Q: What are the starting sequences, and how does the design sit?
The target, a TrfB transcriptional repressor domain-containing protein from Xenorhabdus vietnamensis: MKMAQKRQITQDEWERILPAIKARFSDSTTEIGYSVFVKGERQIDVAAQMGVTKQNVGLASKAIWTF
The starting nanobody: DVQLVESGGGLVQAGGSLRLSCAASGFTISNHIMYWGRQAPGKGREWVSGIYSRSGATAYASSVKGRFTISRDNAKNTLYLQMNNLKPEDTALYYCVKSQDSGDPNSLYKVGFDYWGQGTQVTVSS

Folding the sequences together gives this model.
């Protein structure tokens, strides 16, 4: 899932891995991952919508991407 | 007290439709990832479909995608699963599930166990 240019996941790929994601990660991290990688939202916008810091969104995004 | 009460199951012929409901109490469903799971006779539990807390975005197992639709009515605190074009392999006990978490939106990892209802039986005859 690592891409040199753009980090995106299709809806179908997300659905295949989602049970494993939910087993490892919090609900917040799971929804951050969906918003960033599937919907393509900017980290700053996700942070504002979810009431968390941009740093937390970055940590959550990295954790999911390297999973 | 958290309670999840499933209803709407029954016996239906292949090709038919059913709508499952899950009345939730003791928490607000839009604050949690909610999902449907199922367990067929002699098999383990299988994730079927989920709906995200804030966005309301939905996800489906490949075996049901295109046939099942998860939805919620936040005003009624109720989760739904519309099941169309039912097949005998859909026969299972269907559970409404509340995803459990620490409540800290900054927590990266899952803490605690999901809460499962008692289930509603769906039987699809050929």
């Amino acid at each position: 899932m690592k891409m040199a240019q753009k980090r995106q996941i299709t809806q179908d790929e997300w659905e295949r891995i989602l049970p494993a994601i939910k087993a490892r990660f919090s609900d917040s991290t799971t929804e951050i991952g969906y918003s960033v990688f599937v919907k393509g939202e900017r980290q700053i916008d996700v942070a504002a919508q979810m009431g968390v810091t941009k740093q937390n969104v970055g940590l959550a995004s990295k954790a999911i991407w390297t999973f | 007290d958290v309670q999840l009460v499933e209803s709407g199951g029954g016996l239906v012929q292949a090709g038919g439709s059913l709508r499952l409901s899950c009345a939730a109490s003791g928490f607000t469903i839009s604050n949690h990832i909610m999902y449907w799971g199922r367990q067929a006779p002699g098999k383990g539990r299988e994730w079927v479909s989920g709906i995200y807390s804030r966005s309301g975005a939905t996800a489906y197992a490949s075996s049901v995608k295109g046939r099942f639709t998860i939805s919620r009515d936040n005003a009624k605190n109720t989760l739904y699963l519309q099941m169309n074009n039912l097949k005998p392999e859909d026969t299972a006990l269907y559970y409404c599930v509340k995803s459990q978490d620490s409540g800290d939106p900054n927590s990266l990892y899952k803490v605690g166990f999901d809460y499962w209802g008692q289930g509603t039986q769906v039987t699809v005859s050929s």

A: The structures and changes in binding all come from computer prediction, not from the lab. Numbering runs sequentially along each chain. The nanobody covers a mostly helical surface. Its CDR2 lies against target W14, E31 and Y34, while CDR3 follows the target's R24 to T29 stretch and reaches N56 and A60. Between them, CDR1 meets target K22 and D27. The framework contributes too, with W47 against target L18 and P19, and K65 forming salt bridges to target D12 and E15.

Q: The first round tries R54K in CDR2. The arginine rests on target M50, and its backbone hydrogen-bonds to target E31. What happens?

A: The calculation favors it, making it the incumbent. Lysine keeps both contacts and also packs against E31, while binder S53 now bonds to E31 through its backbone. The slimmer positive side chain may fit better beside this acidic residue.

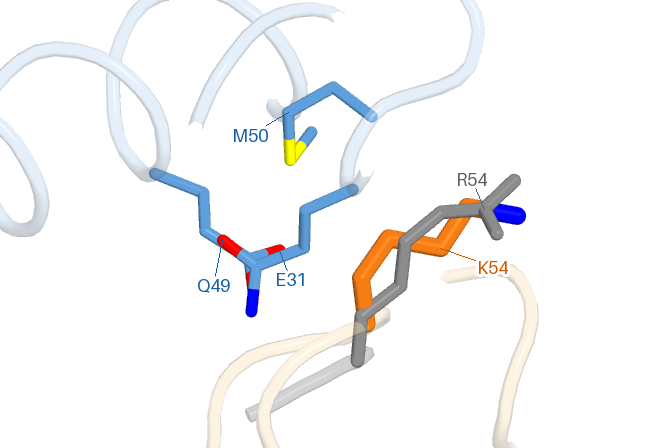
R54K near target E31, Q49 and M50, with the old side chain gray, the new one orange and target residues blue. Each close-up shows one of several predicted models, with close polar atoms joined by dashes; only those that persist from model to model count as bonds in the text.

Q: What about L108H in CDR3? The leucine lies against target L59 and A60, with backbone bonds to target S26 and T29.

A: The predicted effect is negative. Histidine keeps these contacts, adds a bond to T29 and presses on target N56, but binder P105 and N106 lose their bonds to target S28 and N56. The polar ring probably displaces its neighbors.

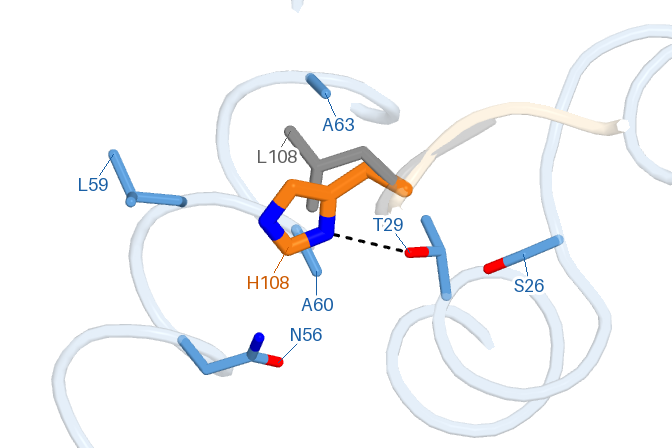
L108H with target S26, T29, N56, L59, A60 and A63.

Q: In CDR1, I33 touches target D27 and T30 and makes a backbone bond to D27. How does I33L fare?

A: It is predicted to be advantageous and is carried forward. Leucine keeps the D27 contacts and trades T30 for target K22. Branching farther from the backbone may help it reach the hydrocarbon part of that lysine.

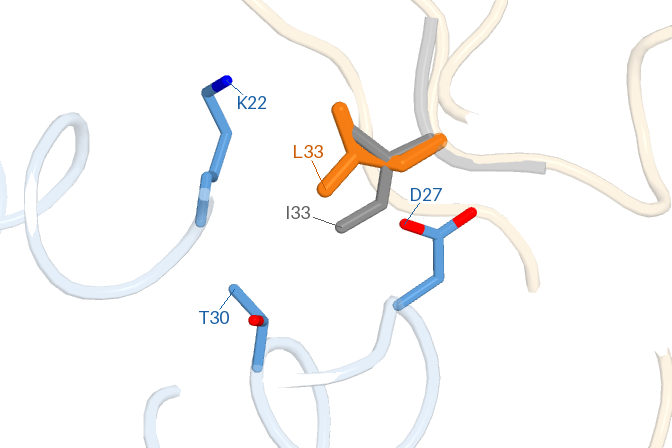
I33L beside target K22, D27 and T30.

Q: Next is S55H in CDR2, where serine bonds to target E31 through both backbone and hydroxyl.

A: The calculation strongly disfavors it. Histidine loses both bonds and only grazes E31 and nearby target residues. The ring seems unable to take the small hydroxyl's place beside the carboxylate.

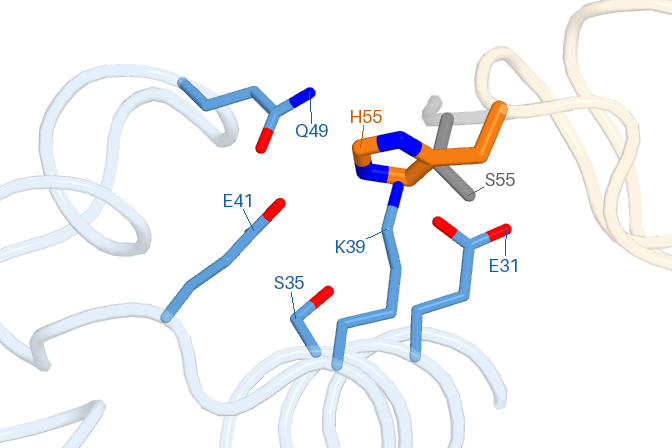
S55H with target E31, S35, K39, E41 and Q49.

Q: And L33D, replacing the leucine that rests on target K22 and D27?

A: This is predicted to be very damaging. Aspartate forms a salt bridge with K22, but also sits near the negative charges of target D27 and E31, and binder S53 loses its bond to E31. Repulsion likely outweighs the new ion pair.

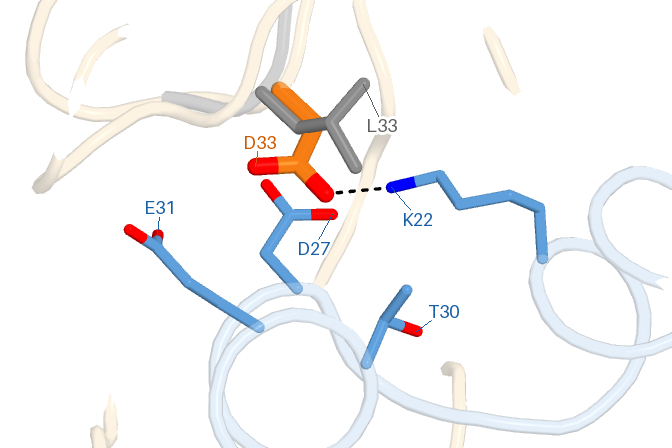
L33D among target K22, D27, T30 and E31.

Q: K110 in CDR3 lies along target A23, R24 and F25, with a backbone-to-backbone bond to R24. What does K110W do?

A: Its predicted effect is strongly negative. The variant has no reliable placement on the target, so its contacts cannot be read. The indole may be too bulky where the two backbones meet.

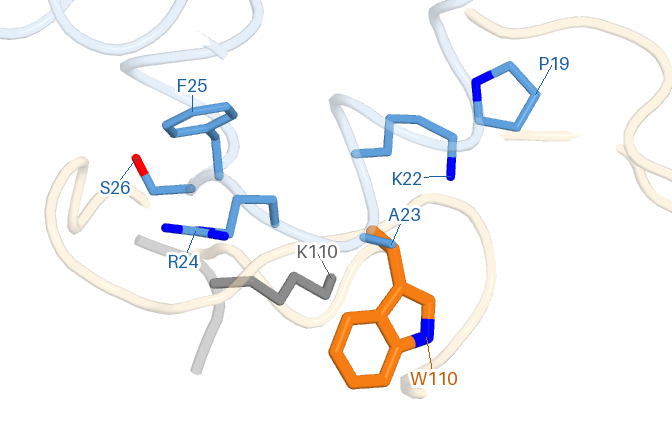
K110W laid onto the earlier design's pose, by target P19 and K22 through S26.

Q: Y35 in CDR1 touches only target K22. How about Y35W?

A: It is predicted to be tolerated, with no real gain, so the incumbent stays. Tryptophan also rests on K22, suggesting there is room for a larger ring.

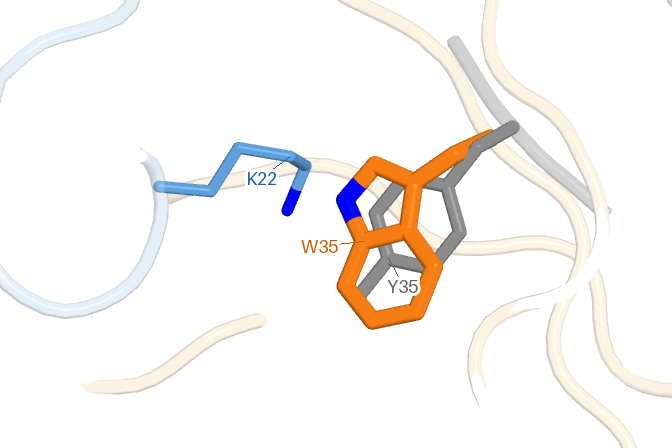
Y35W next to target K22.

Q: What follows from T58I in CDR2, where threonine's only contact is a backbone bond to target Q11?

A: The substitution is disfavored by the calculation. That bond survives, but binder Y52 loses target W14 and Y34, and binder S53 loses its bond to target E31. The effect looks indirect, perhaps a shift in the loop caused by the larger nonpolar side chain.

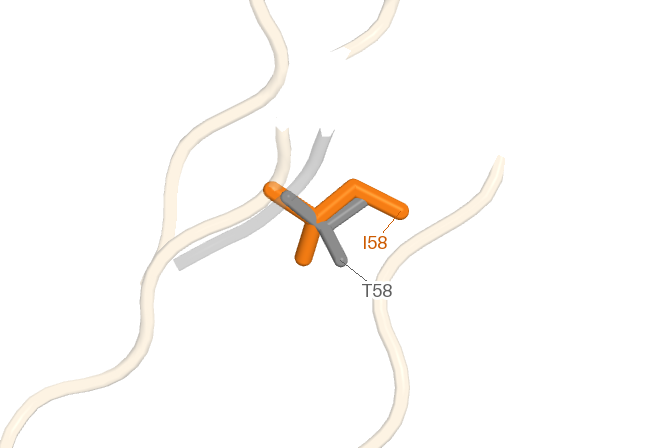
T58I, with no target residue close enough to be drawn.

Q: The next round tries K110E, reversing the charge of the lysine that lies along target A23 to F25.

A: The predicted effect is severely negative, and again no dependable pose emerges. With both tryptophan and glutamate failing, lysine's long, flexible, positive side chain seems to matter, though the contacts do not show which property counts most.

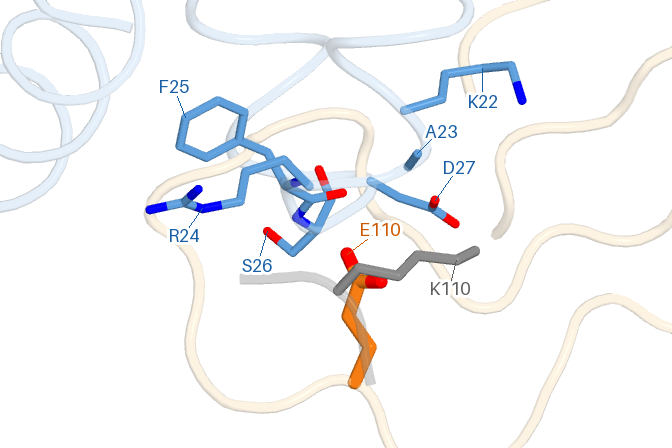
K110E laid onto the earlier design's pose, by target K22 through D27.

Q: What if Y35L removes the ring that rests on target K22?

A: The predicted effect is neutral, and tyrosine is retained. Leucine touches K22 as well, so a sizable nonpolar surface appears to be enough, aromatic or not.

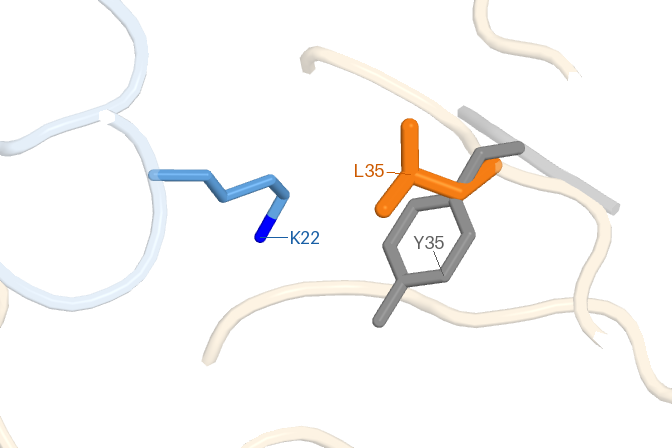
Y35L next to target K22.

Q: And T58S, at the threonine whose backbone bonds to target Q11?

A: It is predicted to be tolerated but does not displace the incumbent. Serine keeps the bond. Set beside isoleucine, this suggests that a small polar residue suits the loop and that threonine's methyl group is dispensable.

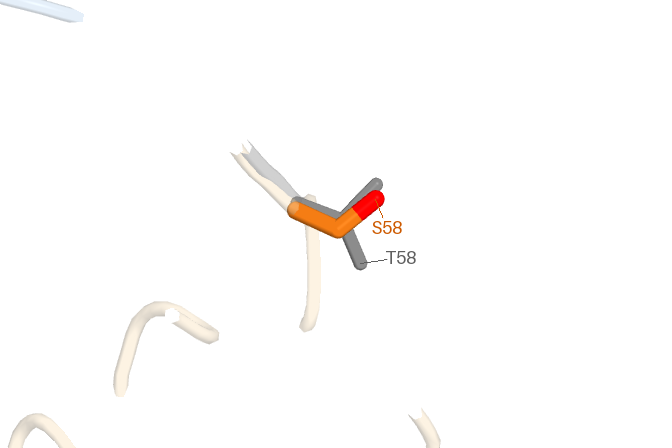
T58S, with no target residue within drawing range.

Q: Y52 in CDR2 hydrogen-bonds to target W14 and packs against target T30, E31 and Y34. What about Y52N?

A: The calculation disfavors it heavily, and the binder's position becomes uncertain. Asparagine is probably too short to reach W14 and too small to replace the ring's packing.

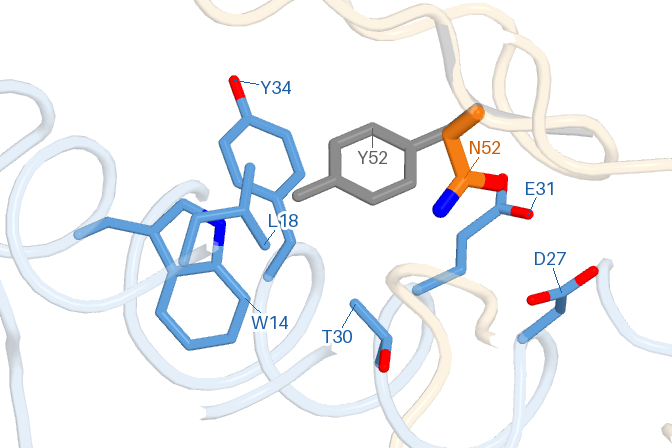
Y52N laid onto the earlier design's pose, among target W14, L18, D27, T30, E31 and Y34.

Q: How does Y52W compare with the tyrosine and its contacts to target W14, T30, E31 and Y34?

A: It is predicted to be damaging, though less so than asparagine. Tryptophan keeps T30 and E31 and reaches target L18, but loses Y34 and the W14 bond. Binder S53 also lets go of E31. A ring apparently preserves the pose, while tyrosine's shape and hydroxyl complete the fit.

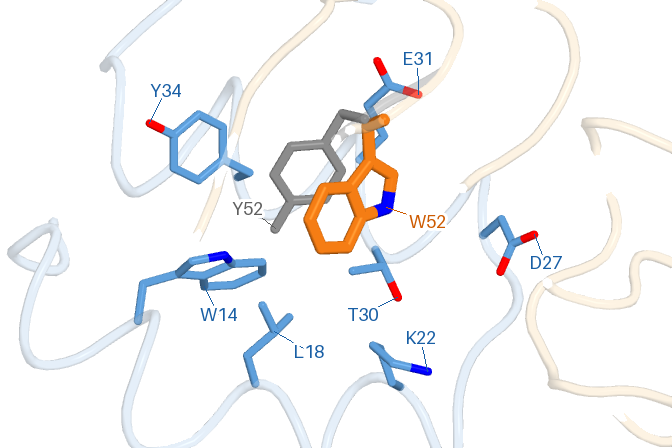
Y52W among target W14, L18, K22, D27, T30, E31 and Y34.

Q: Then comes L33W. The leucine touches target K22 and D27, with a backbone bond to D27.

A: The predicted effect is negative. Tryptophan touches both and adds target L18, yet the backbone bond disappears. Its bulk may push the main chain away, so a medium-sized aliphatic residue looks best suited.

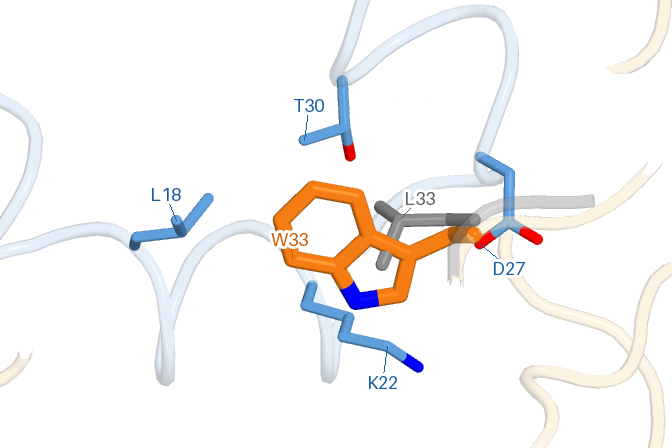
L33W beside target L18, K22, D27 and T30.

Q: A59 in CDR2 touches just target E15. What does A59N bring?

A: It is favored by the calculation and becomes the incumbent. Asparagine keeps E15, reaches target L18 and hydrogen-bonds to target W14, although binder T58 loses its bond to target Q11. The amide likely fills space that alanine leaves empty while giving W14 another polar partner.

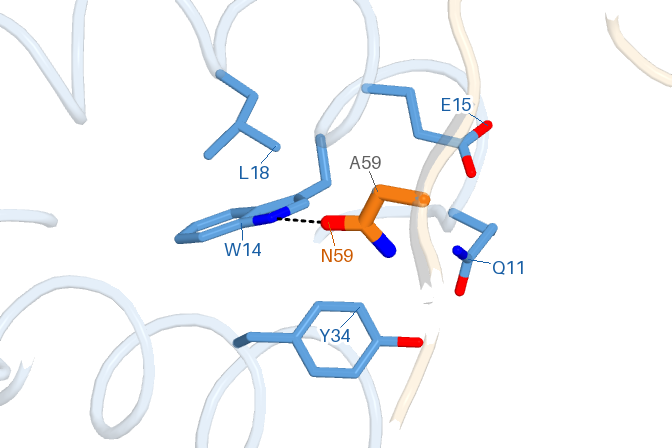
A59N with target Q11, W14, E15, L18 and Y34.

Q: What about S53G in CDR2, where serine bonds to target E31 through its backbone?

A: This is predicted to be highly damaging. Glycine makes no lasting contact with the target. Since it has the same backbone groups, added flexibility may be what spoils the loop's hold on E31.

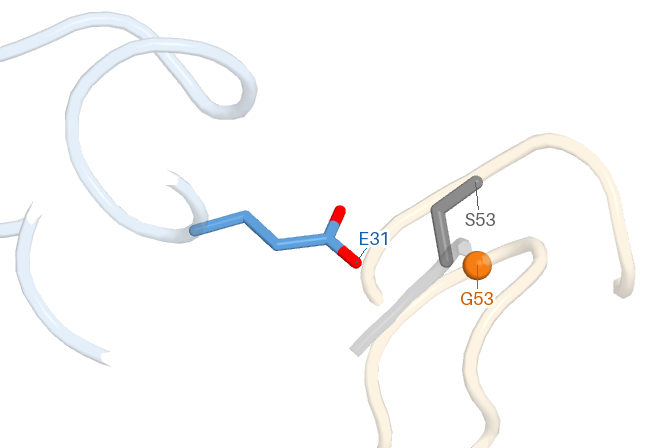
S53G near target E31.

Q: And S55R, replacing the serine with two bonds to target E31?

A: The calculation disfavors it, so serine stays. Arginine keeps the backbone bond, forms a salt bridge with target E41, bonds to target S35 and Q49, and touches target M50. Like histidine, however, it loses the side-chain bond to E31. That bond may be worth more than contacts made by a long, flexible side chain.

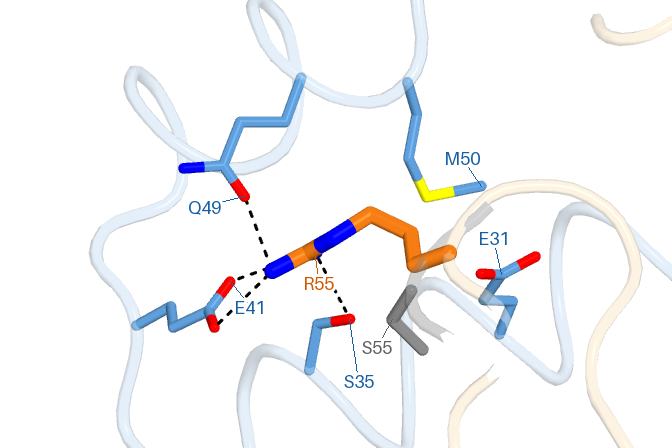
S55R with target E31, S35, E41, Q49 and M50.

Q: Which design comes out best overall?

A: The one carrying I33L, R54K and A59N. It is predicted to be far better than the start, with a confidently modelled interface.
Its sequence: DVQLVESGGGLVQAGGSLRLSCAASGFTISNHLMYWGRQAPGKGREWVSGIYSKSGATNYASSVKGRFTISRDNAKNTLYLQMNNLKPEDTALYYCVKSQDSGDPNSLYKVGFDYWGQGTQVTVSS

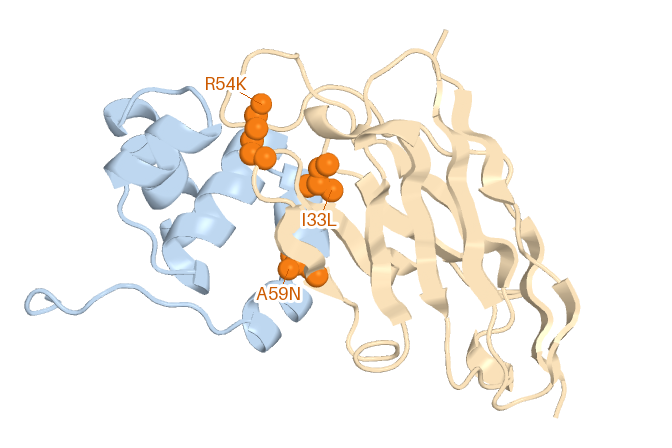
The final complex, with the target pale blue, the binder pale orange and the side chains that differ from the start as orange spheres.

Q: What does this target want from a binder?

A: The predictions favor a CDR2 that holds target E31 through the backbone of positions 53 to 55, with serine at 53 and 55 and lysine at 54. They favor tyrosine at binder 52 and asparagine at 59, both bonding to target W14. Along the target's R24 to T29 stretch, they favor CDR3 backbone bonding, with leucine at 108 and lysine at 110. Binder 33 does best as leucine against target K22 and D27. Binder 35 accepts several large hydrophobic residues, and 58 accepts serine or threonine.

The predictions argue against negative charge at binder 33 or 110, tryptophan at 33, 52 or 110, asparagine at 52, glycine at 53, large residues at 55, isoleucine at 58 and histidine at 108. Extra contacts, even salt bridges, tend not to pay when they cost existing hydrogen bonds.